Designing a minibinder against a phasin domain-containing protein

How can a small helical binder grip a surface that is itself mostly helix? This site on a phasin domain-containing protein mixes greasy side chains, glycines, polar groups and a short loop, so a partner must cover nonpolar surface without stranding groups that need hydrogen bonds.

Target: MADDILKNFEKLNQSTIQATKELVELNGKLMGKVLESQVELANLYIEGGEKQLAATKGASDPQEFVARQSTVMQEYANKLAQVTEKNIKLAQEAGEELKTWLAKNAKPFK

Starting binder, 65 residues: SKEKRLLLVLLFNKKMQLAEEKPQIEAVAEKGGEEDSEEVKEIIEEIEEEMEEADKISLKIFKEL

Predicted starting complex, target first:
Amino acid sequence: MADDILKNFEKLNQSTIQATKELVELNGKLMGKVLESQVELANLYIEGGEKQLAATKGASDPQEFVARQSTVMQEYANKLAQVTEKNIKLAQEAGEELKTWLAKNAKPFK
Amino acid sequence: SKEKRLLLVLLFNKKMQLAEEKPQIEAVAEKGGEEDSEEVKEIIEEIEEEMEEADKISLKIFKEL
Repeated sequence: MADDILKNFEKLNQSTIQATKELVELNGKLMGKVLESQVELANLYIEGGEKQLAATKGASDPQEFVARQSTVMQEYANKLAQVTEKNIKLAQEAGEELKTWLAKNAKPFK
Repeated sequence: SKEKRLLLVLLFNKKMQLAEEKPQIEAVAEKGGEEDSEEVKEIIEEIEEEMEEADKISLKIFKEL
């Protein structure tokens, strides 16, 4: 009687521990990829700002300022689009991994 | 001044975001057959207006340097 209750509690603990470990691992993997993406974005904005500042210092009149700013924008808009595409794929991948975790770990409760 | 140059950088970063968003919205709308929808047209117009305003402000700040 008491031994059966203890065994059932130990099984629930093991299942809960395993489900929690898997979720922590998924979150850690996702957090690492999100941080990497944030660093990449920060570097693009820093580099773009530095080039924009140089373009401002190099321009002698408003028309040249506009032309120089447009050139820098074209360079960095494309680089930003590549990071955005990477982030969309990250979100899709995380969504699929979460669905797998839910399917594996939510079913025993019903 | 240092503050005005920083404002130019911030405005430039805003313009970079807008320049990226417009073609993405247009591509998604075209793929889904929604390029003529009123909601898509309003979003594109708002982006264009924000880019124009950022350009006007940037030019004004540059002239004050």

All structures and binding effects here are computed predictions, not measurements. Edits always alter the binder, and the residues they touch belong to the target. Each variant is compared with the parent, the best design so far, which changes only where stated.

Problem. Binder Phe62, in helix 2, rests against target Thr56, Ala59, Asp61, Pro62 and Phe65. Is p.Phe62Leu likely to strengthen binding?

Solution. No, it is predicted to weaken it, and no reliable pose emerges. Leucine is greasy but may be a poor substitute for a flat ring.

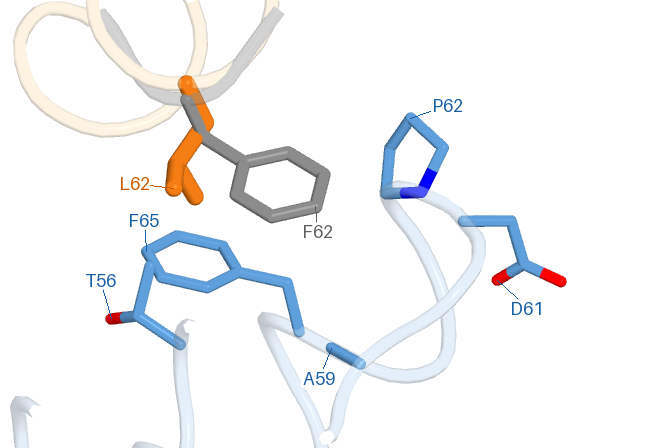
The edit p.Phe62Leu on the parent's pose, with the old side chain gray, the new orange, and target Thr56, Pro62 and Phe65 blue. Throughout, dashed lines are the polar contacts of just the one model drawn; the text counts only contacts that most of the models share.

Problem. For p.Phe62Val, which replaces the same ring, which way does binding move?

Solution. Downward, in the prediction, with the binder's placement uncertain. Valine is probably too short to span the ring's contacts.

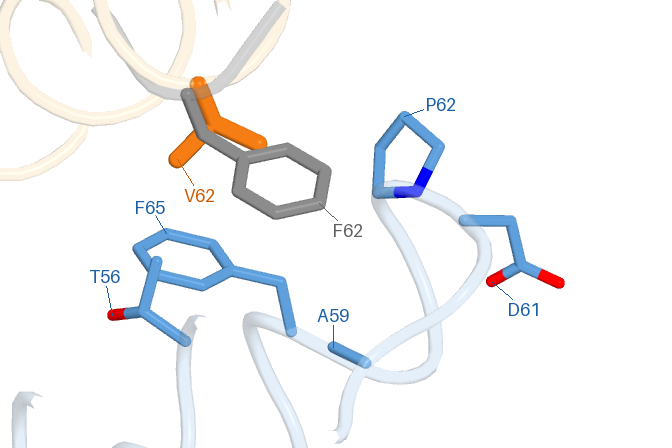
The edit p.Phe62Val on the parent's pose, near target Thr56 and Phe65.

Problem. Suppose your budget covers only variants that improve binding. Does p.Phe62Ile, at that same spot, qualify?

Solution. It doesn't; predicted binding falls, again without a dependable pose. Hydrophobicity alone seems insufficient here.

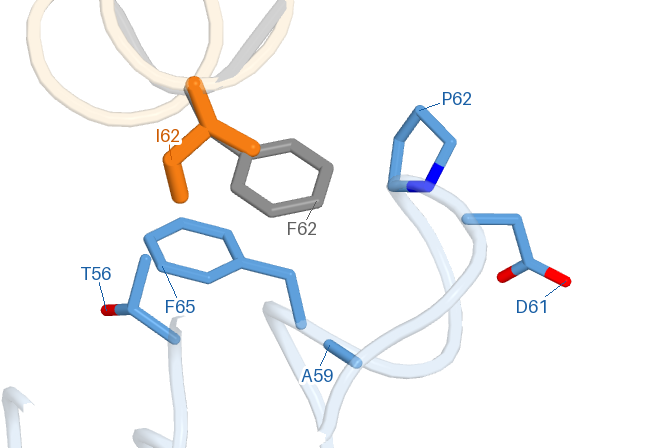
The edit p.Phe62Ile on the parent's pose, near target Pro62 and Phe65.

Problem. Binder Leu8, in helix 1, grazes target Gln52, Thr56 and Phe65, sharing the last two with binder Phe62. What happens with p.Leu8Ile and p.Phe62Tyr?

Solution. Predicted binding improves greatly, and this becomes the parent. Ile8 settles against Thr56 and Phe65, while Tyr62 keeps most ring contacts and hydrogen-bonds to the target's Ala59 backbone. Binder Arg5 and the Gln17 backbone gain hydrogen bonds to target Thr56 and Tyr45, respectively. A ring with a polar tip plausibly suits the loop, though the credit cannot be divided.

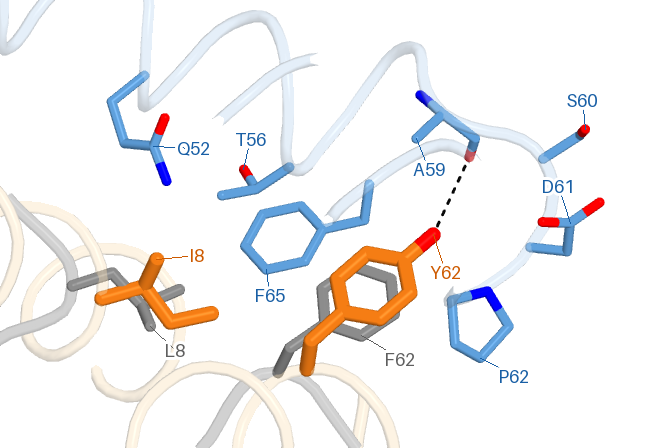
The edits p.Leu8Ile and p.Phe62Tyr with target Thr56, Ala59 and Phe65.

Problem. Binder Arg5, in helix 1, lies along target Leu53, Thr56 and Lys57, hydrogen-bonding to Thr56. Does p.Arg5Tyr lose affinity?

Solution. No, it gains predicted affinity and becomes the parent. Tyr5 touches the same residues without the hydrogen bond. It may cover them better while removing a positive charge beside Lys57.

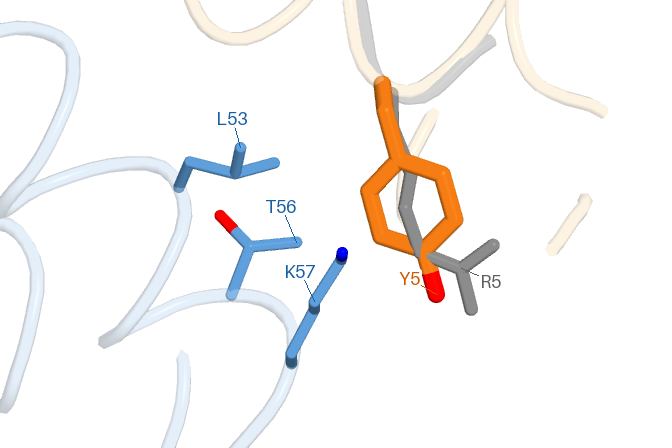
The edit p.Arg5Tyr with target Leu53, Thr56 and Lys57.

Problem. In helix 1, binder Ala19 brushes target Met73, Ala77 and Leu80, and binder Gln24 brushes Thr84. Are p.Ala19Lys and p.Gln24Arg likely to strengthen binding?

Solution. No, they are predicted to weaken it sharply. Lys19 meets Met73 and Arg24 only skims the surface, while binder Gln17 and Glu20 lose hydrogen bonds to target Tyr45. The long cationic side chains may shift the helix.

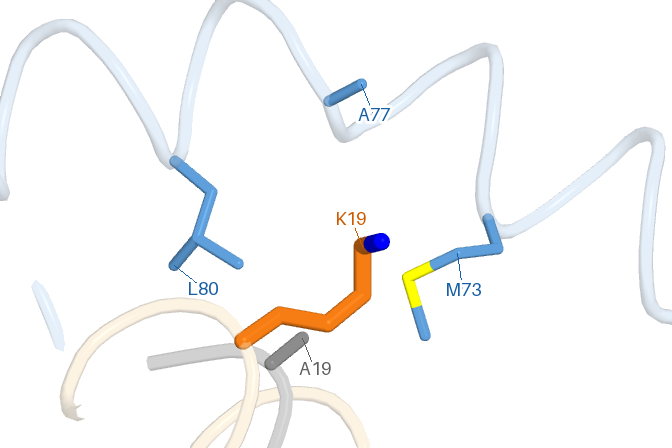
The edit p.Ala19Lys with target Met73, Ala77 and Leu80.

Problem. Binder Tyr5 covers target Leu53, Thr56 and Lys57, and binder Ser58, in helix 2, hydrogen-bonds to Gln69. Which way does binding move with p.Tyr5Met and p.Ser58Phe?

Solution. Steeply downward, as computed, with no trustworthy pose. Losing the ring, crowding a polar contact, or both could be responsible.

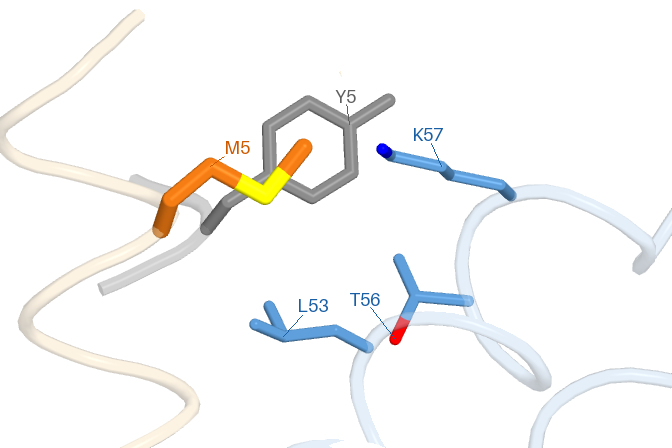
The edit p.Tyr5Met with target Leu53, Thr56 and Lys57.

Problem. Binder Lys15, in helix 1, leans on target Met73. Does p.Lys15Leu earn a place in your budget?

Solution. It doesn't; predicted binding drops sharply and the pose is unresolved. Leucine looks a natural partner for methionine, so the old contact does not explain this.

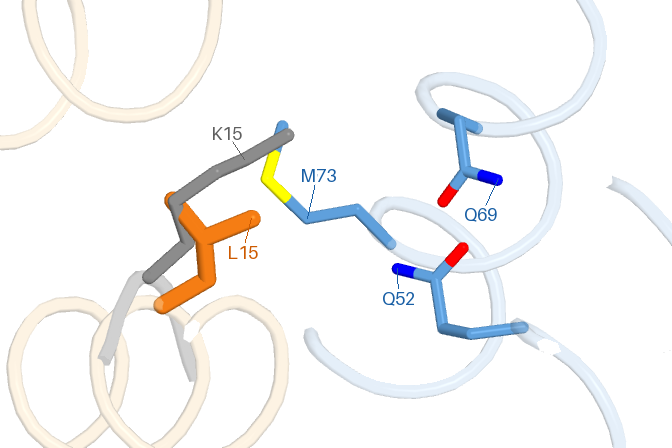
The edit p.Lys15Leu with target Gln52, Gln69 and Met73.

Problem. Binder Pro23, in helix 1, just reaches target Thr84, and binder Lys63, in helix 2, contacts Pro62. What happens with p.Pro23Asn and p.Lys63Met?

Solution. Predicted binding improves, and both edits join the parent. Asn23 fits against Ala81 and Thr84, Met63 stays on Pro62, and binder Asn13 gains a hydrogen bond to the target's Tyr45 backbone. Removing proline may relax the helix, and methionine may better suit the nonpolar Pro62; neither is tested alone.

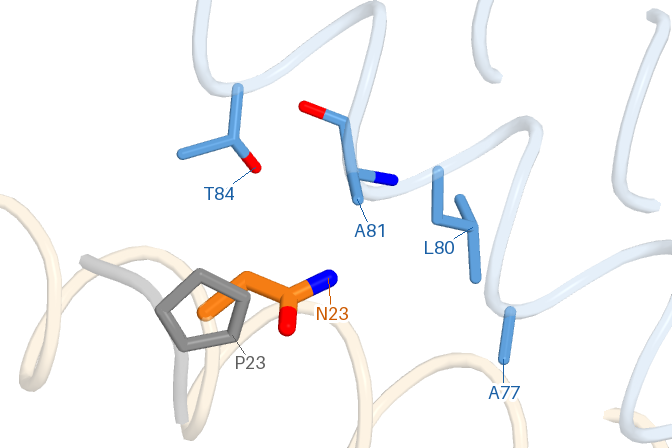
The edit p.Pro23Asn with target Ala81 and Thr84.

Problem. Binder Gly32, in helix 1, has no lasting target contact, whereas binder Asp55, in helix 2, hydrogen-bonds to Gln69. Do p.Gly32Phe and p.Asp55Ile cost affinity?

Solution. Yes, much predicted affinity is lost. Neither new residue engages the target, and binder Val9, Phe12 and Asn13 lose contacts. Isoleucine's side chain cannot hydrogen-bond, which probably contributes.

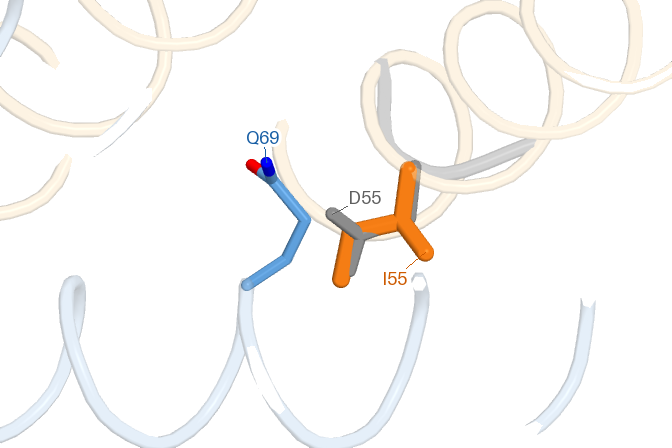
The edit p.Asp55Ile with target Gln69.

Problem. Binder Lys15 touches target Met73, while binder Glu20, also in helix 1, touches Leu41 and hydrogen-bonds to Tyr45. Are p.Lys15Tyr and p.Glu20Asp likely to strengthen binding?

Solution. No, modelled binding weakens. Tyr15 keeps Met73, but Asp20 bonds to target Thr84 instead of Tyr45 and leaves Leu41. The shorter acid may lack the reach, although the tyrosine could also be costly.

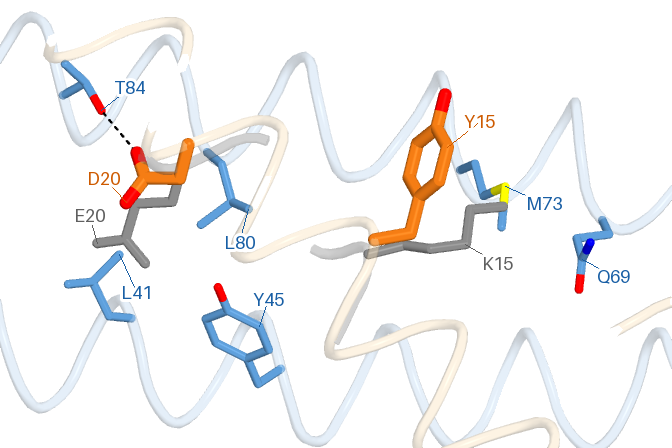
The edits p.Lys15Tyr and p.Glu20Asp with target Tyr45, Met73 and Thr84.

Problem. Binder Ile8 touches target Phe65, and binder Tyr62 covers Thr56, Asp61, Pro62 and Phe65 while bonding to Ala59. Which way does binding move with p.Ile8Ser and p.Tyr62Lys?

Solution. Far downward, in the prediction, with no settled pose. Both edits probably strip nonpolar cover from Phe65.

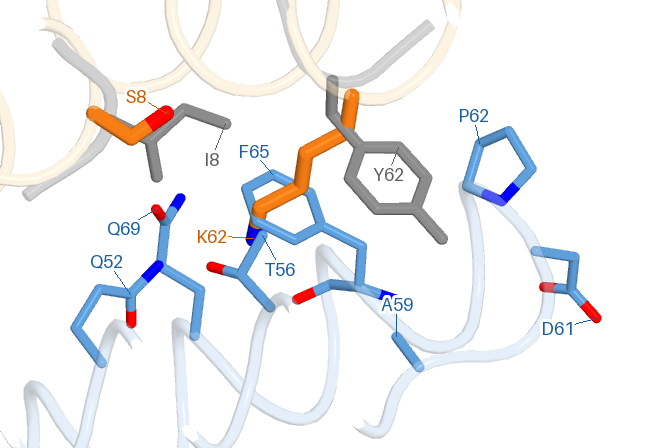
The edits p.Ile8Ser and p.Tyr62Lys on the parent's pose, near target Ala59 and Phe65.

Problem. Binder Gln17, in helix 1, touches target Tyr45 and bonds to it through its backbone; binder Ala19 grazes Met73 and Leu80. Do p.Gln17Val and p.Ala19Glu qualify for your budget?

Solution. They don't; predicted binding is about flat. Val17 still touches Tyr45 and Glu19 lies against Met73, Ala77 and Leu80, but hydrogen bonds to Tyr45 disappear. Gains and losses may cancel.

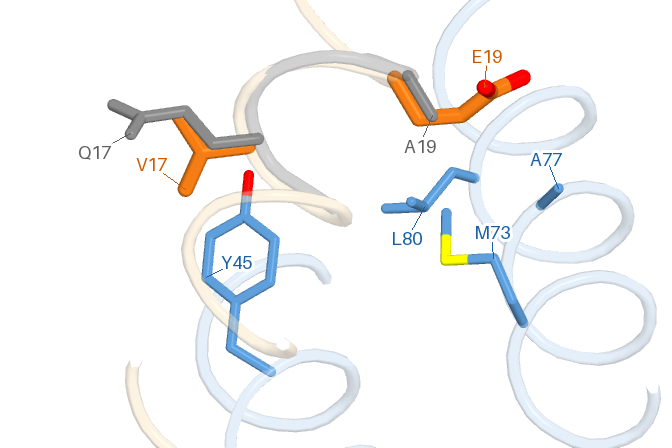
The edits p.Gln17Val and p.Ala19Glu with target Tyr45, Met73 and Leu80.

Problem. In helix 1, binder Val9 covers target Gly49 and Leu53, and binder Asn13 touches Tyr45 and bonds to its backbone. What happens with p.Val9Ala and p.Asn13Pro?

Solution. Predicted binding deteriorates. Ala9 keeps only Leu53, and Pro13 touches Tyr45 and Gly49 without the hydrogen bond. Proline may also distort the helix.

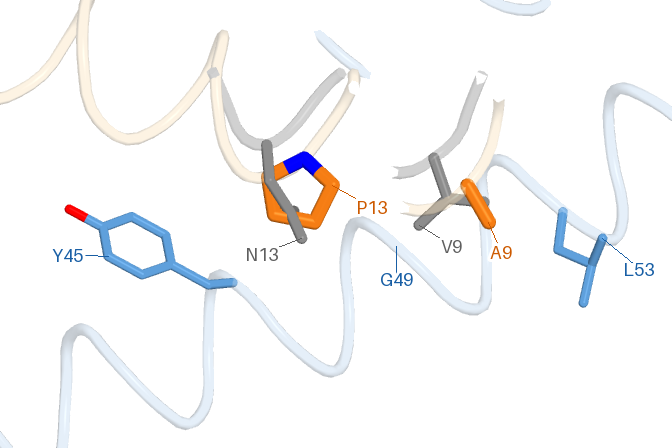
The edits p.Val9Ala and p.Asn13Pro with target Tyr45, Gly49 and Leu53.

Problem. Binder Glu20 engages target Leu41 and Tyr45, and binder Ala27, further along helix 1, touches Ile88. Do p.Glu20Arg and p.Ala27Leu cost affinity?

Solution. No, predicted affinity is roughly preserved. Arg20 contacts Leu41 and Leu80, and Leu27 contacts Thr84 and Ile88. New packing and an added bond from binder Gln17 to Tyr45 may offset the bond lost with Glu20.

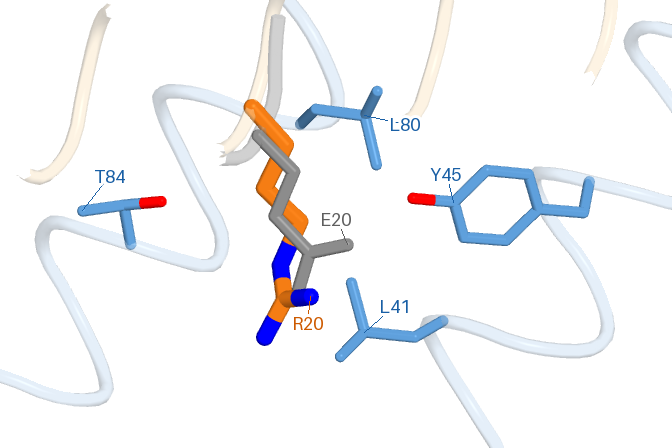
The edit p.Glu20Arg with target Leu41, Tyr45 and Leu80.

Problem. Binder Asn13 bonds to the target's Tyr45 backbone, and binder Lys31, in helix 1, skims Gln92. Are p.Asn13Glu and p.Lys31Ala likely to strengthen binding?

Solution. No, they are predicted to be about neutral. Glu13 stays against Tyr45 and bonds to the target's Gly49 backbone, while Ala31 makes no lasting contact. One hydrogen bond apparently replaces another.

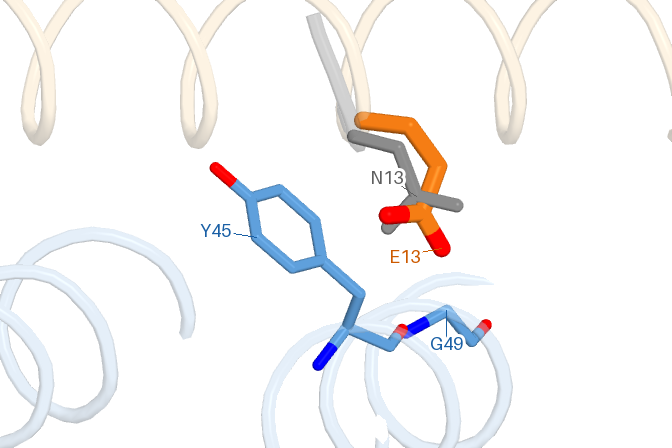
The edit p.Asn13Glu with target Tyr45 and Gly49.

Problem. Binder Ser58 bonds to target Gln69, and binder Tyr62 sits against Thr56, Phe65 and the loop between them. Which way does binding move with p.Ser58Thr and p.Tyr62Arg?

Solution. Sharply downward, as modelled, with no reliable pose. This fits the other variants lacking that ring, although threonine's extra methyl could contribute.

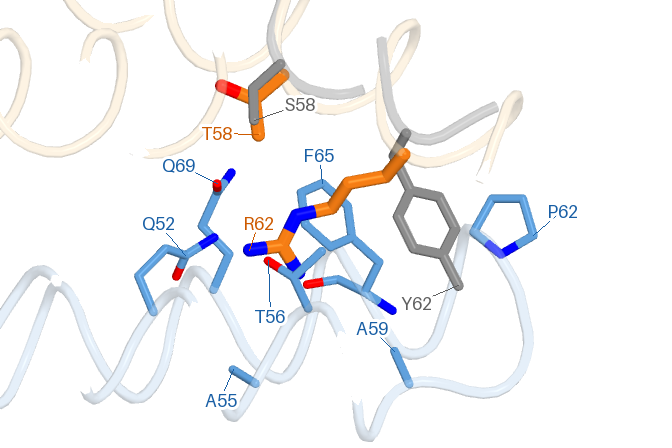
The edits p.Ser58Thr and p.Tyr62Arg on the parent's pose, near target Ala59, Phe65 and Gln69.

The best design carries p.Arg5Tyr, p.Leu8Ile, p.Pro23Asn, p.Phe62Tyr and p.Lys63Met. It has a confidently modelled interface and is predicted to bind far better than the start.

Final binder: SKEKYLLIVLLFNKKMQLAEEKNQIEAVAEKGGEEDSEEVKEIIEEIEEEMEEADKISLKIYMEL

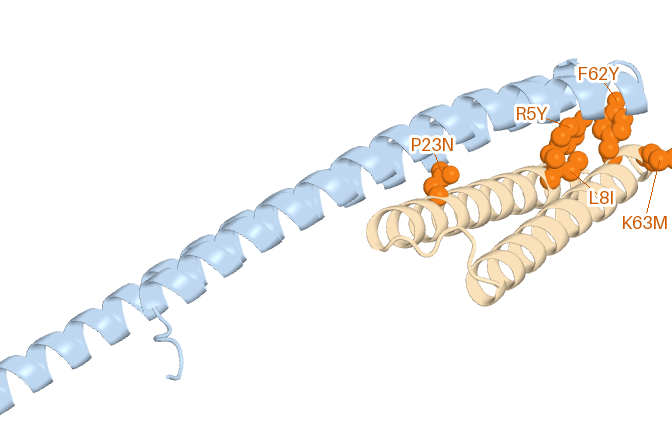
The final complex, with the target pale blue, the binder pale orange and side chains that differ from the start as orange spheres.

The predictions favor aromatic rings at binder positions 62 and 5: one tyrosine reaching the target loop's backbone, another covering target Leu53, Thr56 and Lys57. Binder Ile8, Val9, Phe12 and Met16 supply nonpolar packing, though the last two are never varied. Binder Ile8, Asn23 and Met63 are supported only as parts of paired edits.

Around that core, the predictions favor hydrogen bonds from binder Asn13, Gln17 and Glu20 to target Tyr45, and from binder Asp55 and Ser58 to target Gln69. The bonds to Tyr45 appear exchangeable when new contacts compensate. The predictions argue against aliphatic residues at binder position 62 and leucine at 15. With less certainty, because the edits come in pairs, they also disfavor positive charges at 62, bulky nonpolar groups at 55 or 58, and proline at 13.